The surface that the binder covered was formed by two helical stretches and a neighbouring loop, with methionines and aromatic rings lying among charged and polar side chains. It belonged to a Mucilaginibacter protein annotated as a viral A-type inclusion protein, and the sequence used may be just one domain.

Target sequence: MKNLKYILAITVLGGTLAQACKQEVSYKQVREEVITLHDKLMADDEKIMDHRLKLDTLISPAILTKIKTDKPETDTAKLHADVNNLRVEMYMAGNNMSEWMQKFQPEQDGKSNAEAVAYFEGEKQKVKSLDSLYTSLLEQSNGYLKKYNIKVDTALGEHHHMEM

Starting sequence of the 76-residue minibinder: GVEAEAEFLRALLGFILRRIREDPEGEARLFRRLLRRMRRNPEVRAELMRDPEFREKAERARRILREAGYGELVRD

A model of the two together, with the target as the first chain:
């Protein structure tokens, strides 16, 4: 009945596309896809921040000494360097997110539906690239934390697992 | 509408606050861009200024940045 397929009844405000024309993909649908992907990225960025703290603990002198004592063949200088580089890469991914967020234009006033769809399809690809980067960094971080038995928060989330 | 822009700027402010203590200079520049974006769209600015949570977060960001020496970058 009305609509809703949301189309955007709204498009009805723009004139009658629902009456005479075949329904096109609404730019609002594509925008929602971009925003949904970005919401996932915001949640993953919280995990990135948590993982960076845990990686910092892993490469602390006390923990590296314990690792070396338990398994003397471990190259702890290389472990320190590799984990620190990962921590830097994780921070830099946040800078990539910042650059995208400051440029993103969720309102496309003055553009046709087709122009807005093209814009949001392009932005969707950029957000997918950020998602791939975040996923890869979280996988690498999980590999280190799991290998050395450093607990990570789950989706059900323990807070504050700072051991004193 | 303005709703999508306002929601996105709320998310941007939350992202700024998450990183602000580690990199106050970088986040000051991003916060200044957020403020500029609000000035360019008065309806969005009005929507955000009616939101007490947004106002509190923006004031918190401004206070942190002022304490870190970046108060001039983030004046309204």
């Amino acid at each position: 009945m009305k609509n809703l397929k949301y189309i955007l009844a709204i498009t009805v405000l723009g004139g009658t596309l629902a009456q005479a024309c075949k329904q096109e993909v609404s730019y609002k649908q594509v925008r929602e896809e971009v925003i949904t992907l970005h919401d996932k990225l915001m949640a993953d960025d919280e995990k990135i921040m948590d993982h960076r703290l845990k990686l910092d603990t892993l490469i602390s002198p006390a923990i590296l000494t314990k690792i070396k004592t338990d398994k003397p063949e471990t190259d702890t200088a290389k472990l320190h360097a590799d984990v620190n580089n990962l921590r830097v890469e994780m921070y830099m991914a946040g800078n990539n997110m910042s650059e995208w967020m400051q440029k993103f234009q969720p309102e496309q006033d003055g553009k046709s539906n087709a122009e807005a769809v093209a814009y949001f399809e392009g932005e969707k690809q950029k957000v997918k690239s950020l998602d791939s980067l975040y996923t890869s960094l979280l996988e690498q971080s999980n590999g280190y934390l799991k290998k050395y038995n450093i607990k990570v928060d789950t989706a059900l989330g323990e807070h504050h697992h700072m051991e004193m | 509408g303005v709703e999508a822009e306002a929601e996105f700027l709320r998310a941007l402010l939350g992202f700024i606050l998450r990183r602000i203590r580690e990199d106050p200079e970088g986040e000051a520049r991003l916060f200044r861009r957020l403020l500029r974006r609000m000035r360019r769209n008065p309806e969005v600015r009005a929507e955000l200024m009616r939101d007490p949570e947004f106002r509190e977060k923006a004031e918190r960001a401004r206070r942190i940045l002022r304490e870190a020496g970046y108060g001039e970058l983030v004046r309204d």

Every structure and binding outcome here came from computation, not measurement. At the start, the binder's first helix ran from the target loop at P106 and E107, across M101 and M42, to Y91 and R52, while its second helix lay near target Q102. Substitutions were always made in the binder, and each variant was built on and compared with the working design, the best one so far.

The first variant, E5A, shortened a glutamate that rested against target P106. The binder was predicted to hold the target more loosely than the starting design did. The alanine lay against target E107 instead, and its small side chain may have covered the loop less well.

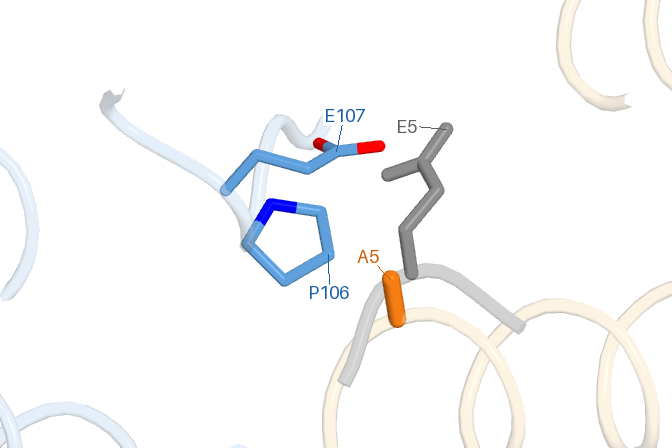
E5A beside target P106 and E107, with the old side chain gray, the new one orange and target residues blue. The close-ups each come from a single predicted structure, whose polar contacts are dashed; only those that persist from model to model count as bonds in the text.

In E5Q/A11G/E22R, the same glutamate changed along with A11, which grazed target M42 and M101, and E22, which paired with target R52 and leaned on Y91. A large loss in affinity was predicted. Q5 moved to target E107, R22 lay on M49, and binder R19 left Y91 and N95 for D45 and M49. A positive charge near target R52 or a helix-weakening glycine could each have contributed.

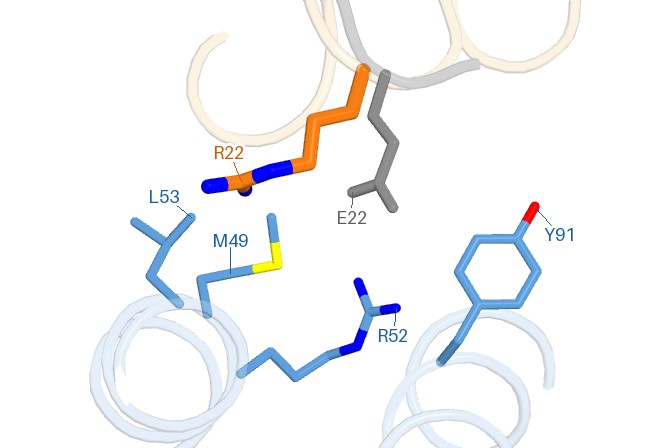
E22R with target M49, R52, L53 and Y91.

E3R/R18F replaced E3, which only brushed target E107, and R18, which formed salt bridges with target D45 and E46 and a hydrogen bond to the M42 backbone. In the model, this appeared to compromise binding. The binder adopted a different pose, with R3 free and F18 against target I35, F104 and P106. Phenylalanine cannot pair with acids, so an anchor may have been lost.

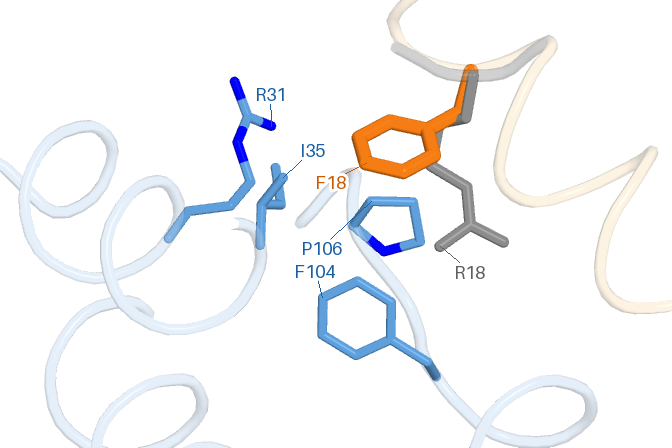
R18F with target R31, I35, F104 and P106, the earlier binder overlaid on the variant's pose.

G1N/A11S/E22L altered G1, which skimmed target E107, the lightly touching A11, and E22, the partner of target R52. Predicted binding improved, and this became the working design. N1 and S11 made only glancing contacts, while L22 settled on target M49. Binder R19 gained a salt bridge to target D45, and binder N41 a hydrogen bond to E107. Leucine suits a greasy methionine, but no one substitution could be credited.

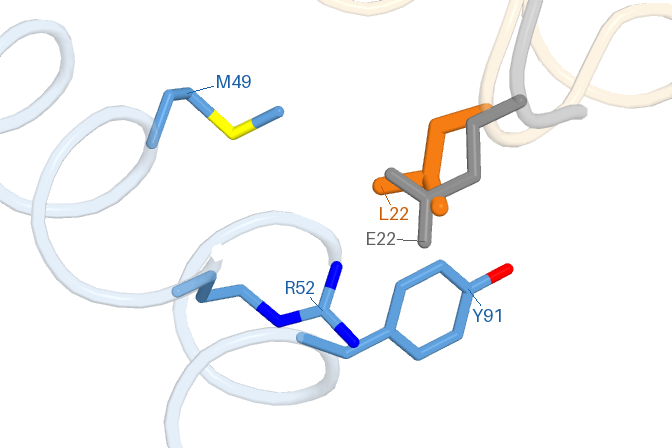
E22L with target M49, R52 and Y91.

Next came E5D/R21Q/R37E. E5 now rested on target E107, R21 grazed M164, and R37 hydrogen-bonded to the backbone of M101 and F104. Computed binding was judged far worse. None of the new residues kept a steady contact, the pose shifted, and binder F8 lost target W100 and M101. Glutamate cannot donate hydrogen bonds to backbone carbonyls as arginine does, which was one plausible cause.

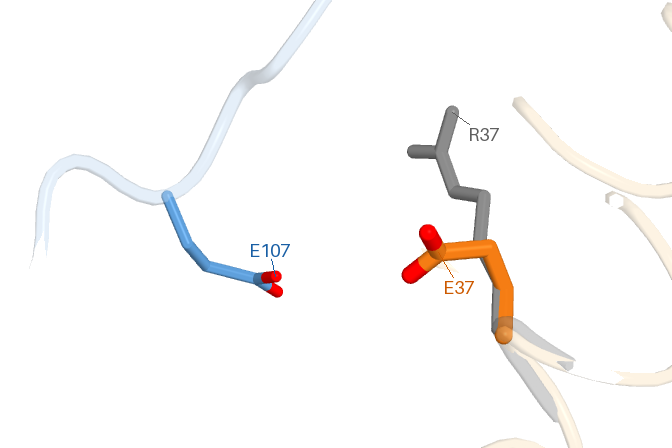
R37E with target E107, the earlier binder overlaid on the variant's pose.

R18M/V44L changed R18, which bonded to target D45 and the M42 backbone and lay across E46 and M49, and V44, which brushed E107. The modelled binder held on more loosely than the working design. Its pose changed, carrying M18 to target P106 and leaving L44 without a steady partner. Methionine is long and flexible but uncharged, suggesting that the arginine's polar tip mattered.

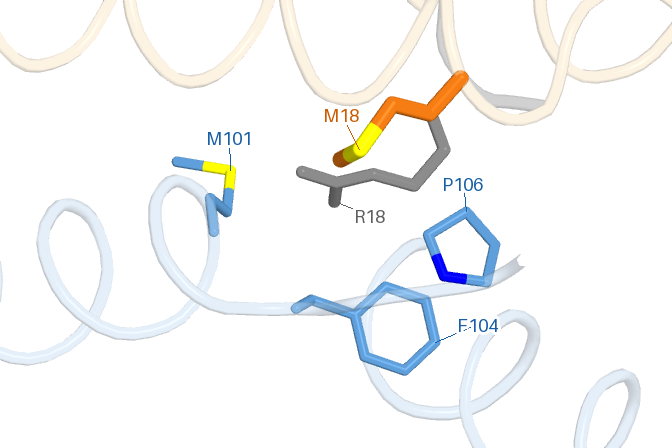
R18M with target M101, F104 and P106, the earlier binder overlaid on the variant's pose.

N1G/A6V restored glycine where N1 had skimmed target K28, R31, E107 and D109, and enlarged A6, which had no steady contact. A gain in affinity was predicted, and both substitutions were carried forward. Neither new residue gripped the target, but binder A4 and E5 settled on target P106, and A4 regained a backbone hydrogen bond to E107. The start of the helix may simply have seated better.

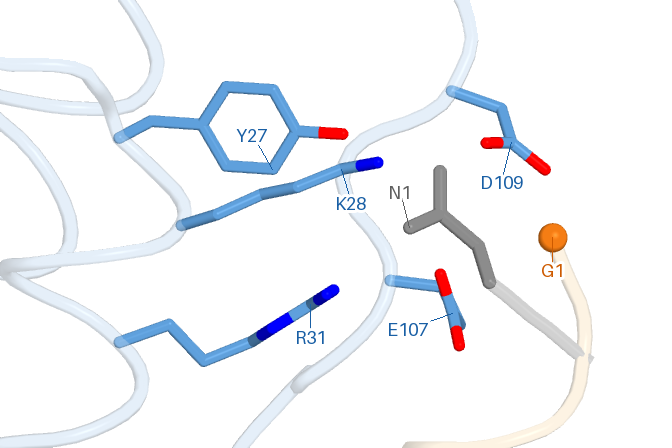
N1G with target Y27, K28, R31, E107 and D109.

E5R/S11L replaced E5, on target P106, and S11, which lightly touched H38, M42 and M101. The pair appeared to compromise computed binding severely. R5 reached target P106 and E107, and L11 pressed on H38, D39 and M42, but binder A4 and F8 both lost P106. The added contacts may have come at the cost of levering the helix off the loop.

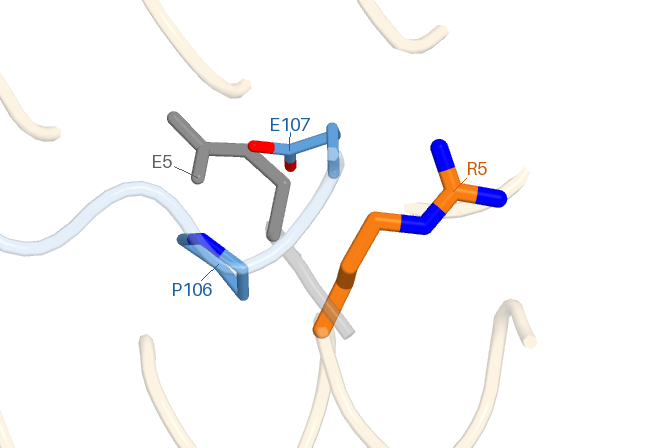
E5R with target P106 and E107.

S11F/R18Q/R37K changed that serine again, together with R18, paired with target D45, and R37, bonded to the F104 backbone. Predicted binding worsened sharply. The model could not place the binder reliably, so there were no new contacts to interpret. Crowding at position 11 and the loss of either arginine were all possible causes.

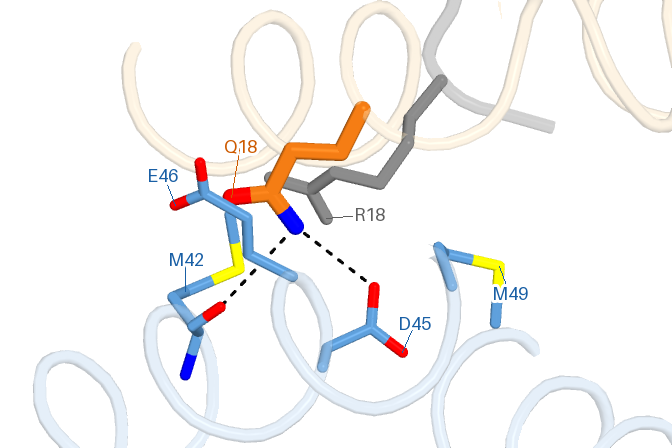
R18Q with target M42, D45, E46 and M49.

R33Y exchanged an arginine that lay against target Q102. Its computed binding was judged worse. The tyrosine kept that contact and hydrogen-bonded to the target backbone at M101 and Q102, yet binder A4 and F8 lost P106, and binder E5 came close to the like-charged target E107. The local gain seemed to be outweighed by disturbance at the loop.

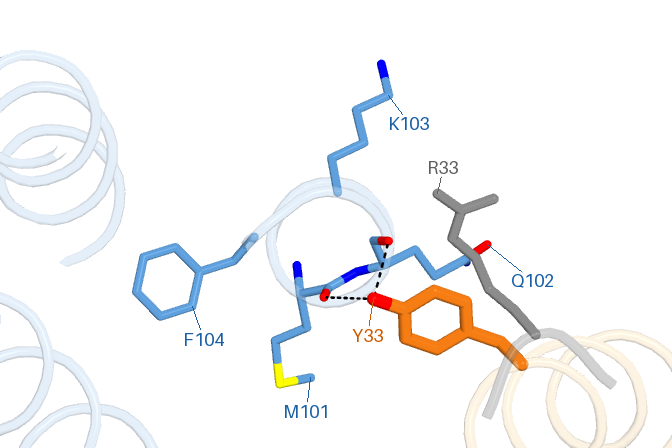
R33Y with target M101, Q102, K103 and F104.

E5Y/F8V/R19A altered E5, on target P106; F8, nestled among H38, W100, M101, F104 and P106; and R19, which paired with D45 and touched M49 and G94. The binder was predicted to hold on far more loosely. In a different pose, Y5 met target M49, R52 and L53, V8 met G94, and A19 grazed P106. Valine was probably too small for the aromatic pocket, though the other substitutions also removed contacts.

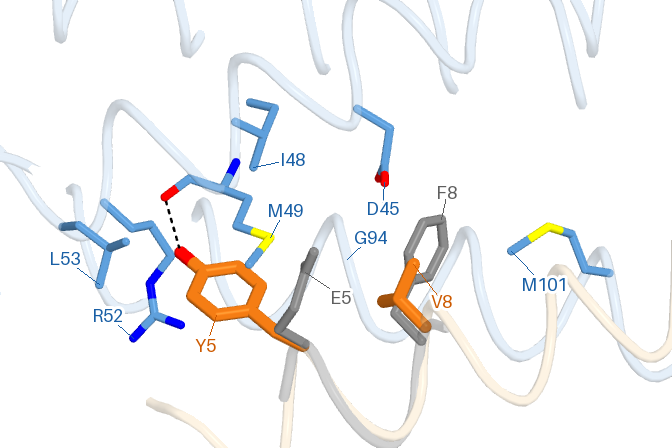
F8V and E5Y with target M49, R52, L53 and G94, the earlier binder overlaid on the variant's pose.

E3S/F8W/F15I changed E3, still brushing target E107, the pocket residue F8, and F15, which spanned target M42, D45, M97, S98 and M101. A large drop in affinity was predicted. S3 stayed peripheral, and W8 kept the pocket contacts and added a hydrogen bond to the M101 backbone. However, I15 no longer reached target D45 or S98, and binder E5 lost P106. Isoleucine may have underfilled its site, or tryptophan may have crowded its own.

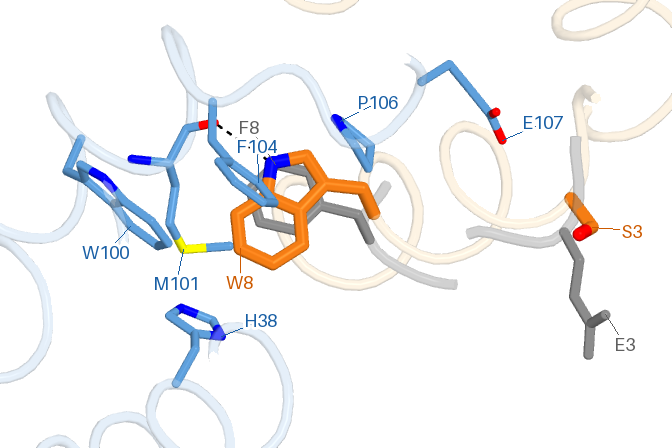
F8W and E3S with target H38, W100, M101, F104, P106 and E107.

L30R replaced a leucine resting on target Q102. In the model it appeared to boost binding, and it joined the working design. The arginine lay along target S98 and Q102, formed a salt bridge with E99 and made a backbone hydrogen bond with Q102. Binder R19 also traded target D45 and M49 for N95. This polar patch probably favored a side chain that could both cover it and bond to E99.

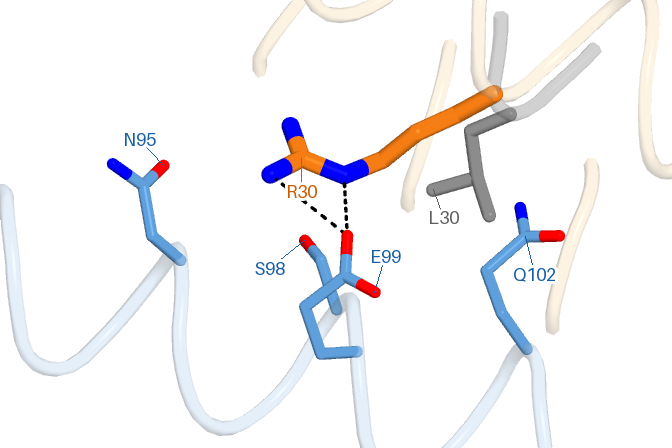
L30R with target N95, S98, E99 and Q102.

F8D put an acid in place of the ring held among target H38, W100, M101, F104 and P106. Predicted binding fell steeply, and no dependable pose emerged. Because the substitution stood alone, the loss could be assigned to position 8. Aspartate would both underfill this largely nonpolar pocket and be costly to strip of water.

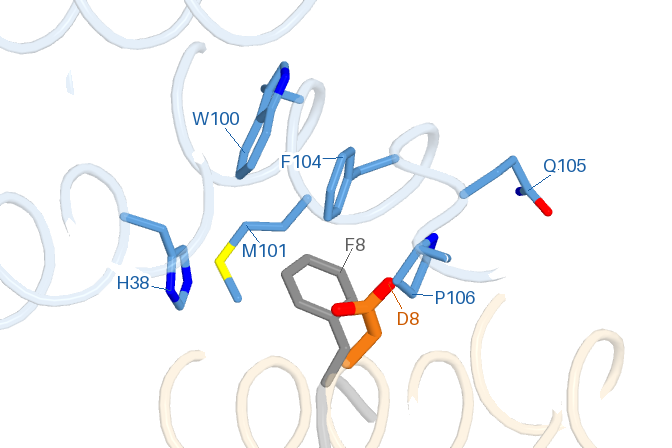
F8D with target H38, W100, M101, F104 and P106, the variant overlaid on the earlier pose.

E3M/R18Y replaced E3, now making a backbone hydrogen bond with target E107, and R18, which engaged M42, D45, E46 and M49. Computed binding was judged far worse. The binder took another pose, with M3 free and Y18 on target P106. As with phenylalanine and methionine, losing the positive charge at position 18 may have released the helix from the acidic pair.

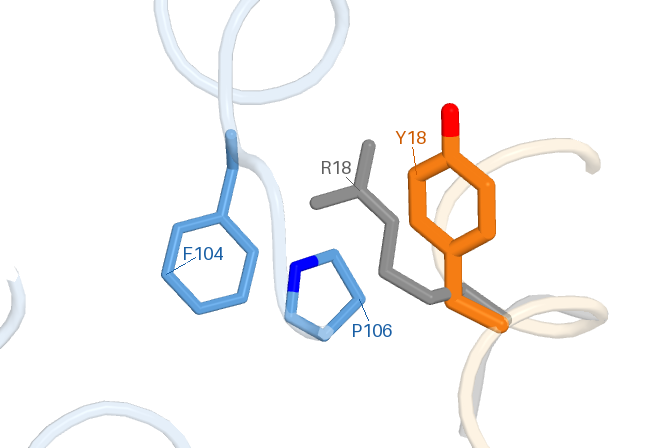
R18Y with target F104 and P106, the earlier binder overlaid on the variant's pose.

E3L/F15Y/R18Y altered the same two residues plus F15, which lay over target M42, M97 and M101. The predicted hold was far looser than the working design's, and the binder's position could not be established. Burying a hydroxyl among methionines could be costly, but R18Y had already accompanied a large loss, so little could be concluded about F15Y.

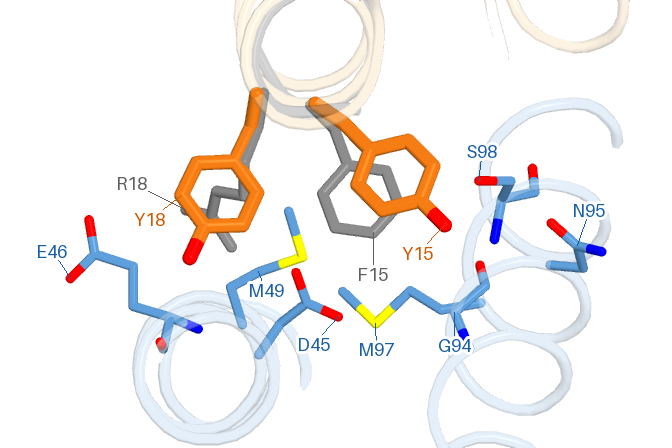
F15Y and R18Y with target D45, E46, M49, M97 and S98, the variant overlaid on the earlier pose.

V2N/S11Q/R30Y changed V2, which skimmed target E107; S11, lightly touching H38, M42 and M101; and R30, the partner of E99. Predicted affinity was about level with the working design, which was retained. N2 stayed marginal, Q11 hydrogen-bonded to target H38, and Y30 covered S98, E99 and Q102 while hydrogen-bonding to E99. A neutral donor could perhaps stand in for the salt bridge, although Q11 might have offset a loss.

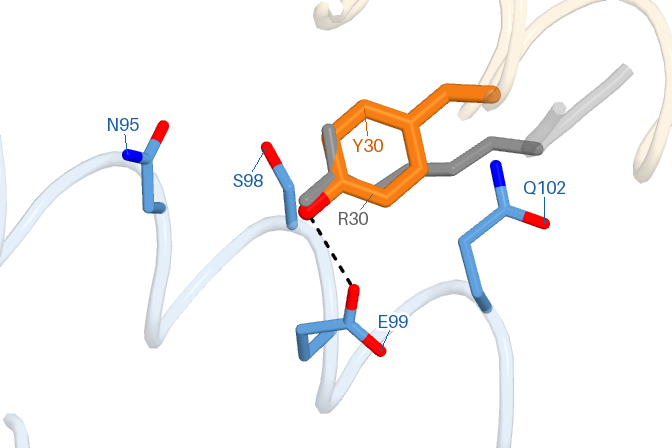
R30Y with target N95, S98, E99 and Q102.

A4D/L12S/R33T replaced A4, tucked against target R31, P106 and E107; L12, on M101 and Q102; and R33, bonded to E99 and Q102. Together they appeared to weaken modelled binding greatly. D4 paired with target R31 but sat near the acidic E107, S12 only grazed M101, and T33 touched Q102 without either polar bond. One new salt bridge probably could not repay the repulsion and lost contacts.

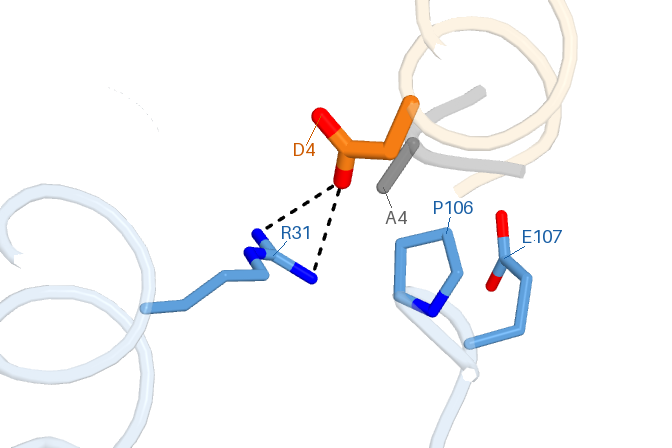
A4D with target R31, P106 and E107.

L22A/E56R/R66E trimmed L22, which lay on target M49, and reversed two charges in the binder's fourth helix that had no steady partners. Predicted binding held about even, and the working design stayed. None of the new residues made a steady contact, suggesting that leucine on target M49 had contributed little.

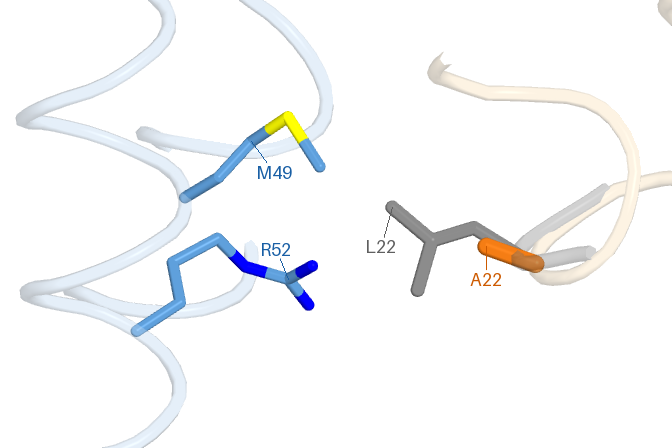
L22A with target M49 and R52.

The best design overall therefore carried A6V/A11S/E22L/L30R. It was predicted to bind far better than the starting design, with a confidently modelled interface.

Final sequence: GVEAEVEFLRSLLGFILRRIRLDPEGEARRFRRLLRRMRRNPEVRAELMRDPEFREKAERARRILREAGYGELVRD

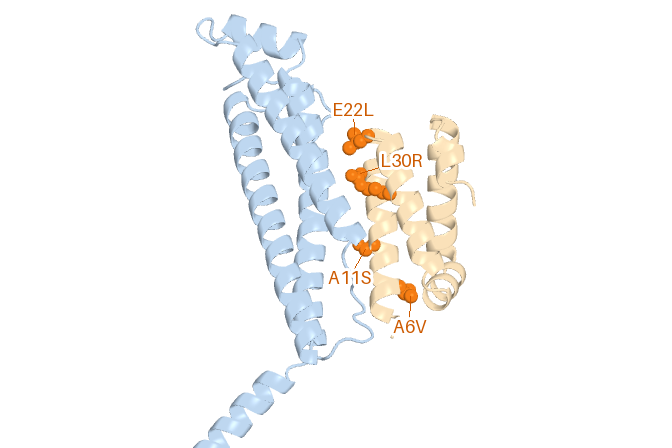
The final complex, with the target pale blue, the binder pale orange and side chains that differ from the start as orange spheres.

On this target, the predictions favored a hydrophobic strip along the binder's first helix: F8 in the pocket around target W100 and F104, L12 on M101, and F15 across M42 and M97. They also favored arginines around that strip, with R18 at target D45 and E46, R30 and R33 at E99 and Q102, and R37 at the backbone from M101 to F104. Tyrosine seemed an acceptable alternative at position 30. At the target's P106–E107 loop, the preferred fit used a small A4 and kept E5. Position 22 appeared to need neither a salt bridge nor a large side chain.

The predictions disfavored an acid at position 8, alanine at 5 and tyrosine at 33, each tested alone. Combined variants also argued, less directly, against uncharged residues at 18, large hydrophobic ones at 11, smaller ones at 12 or 15, and acids at 4 or 37. New contacts generally did not pay off in the model when the first helix lost its seat on the target loop.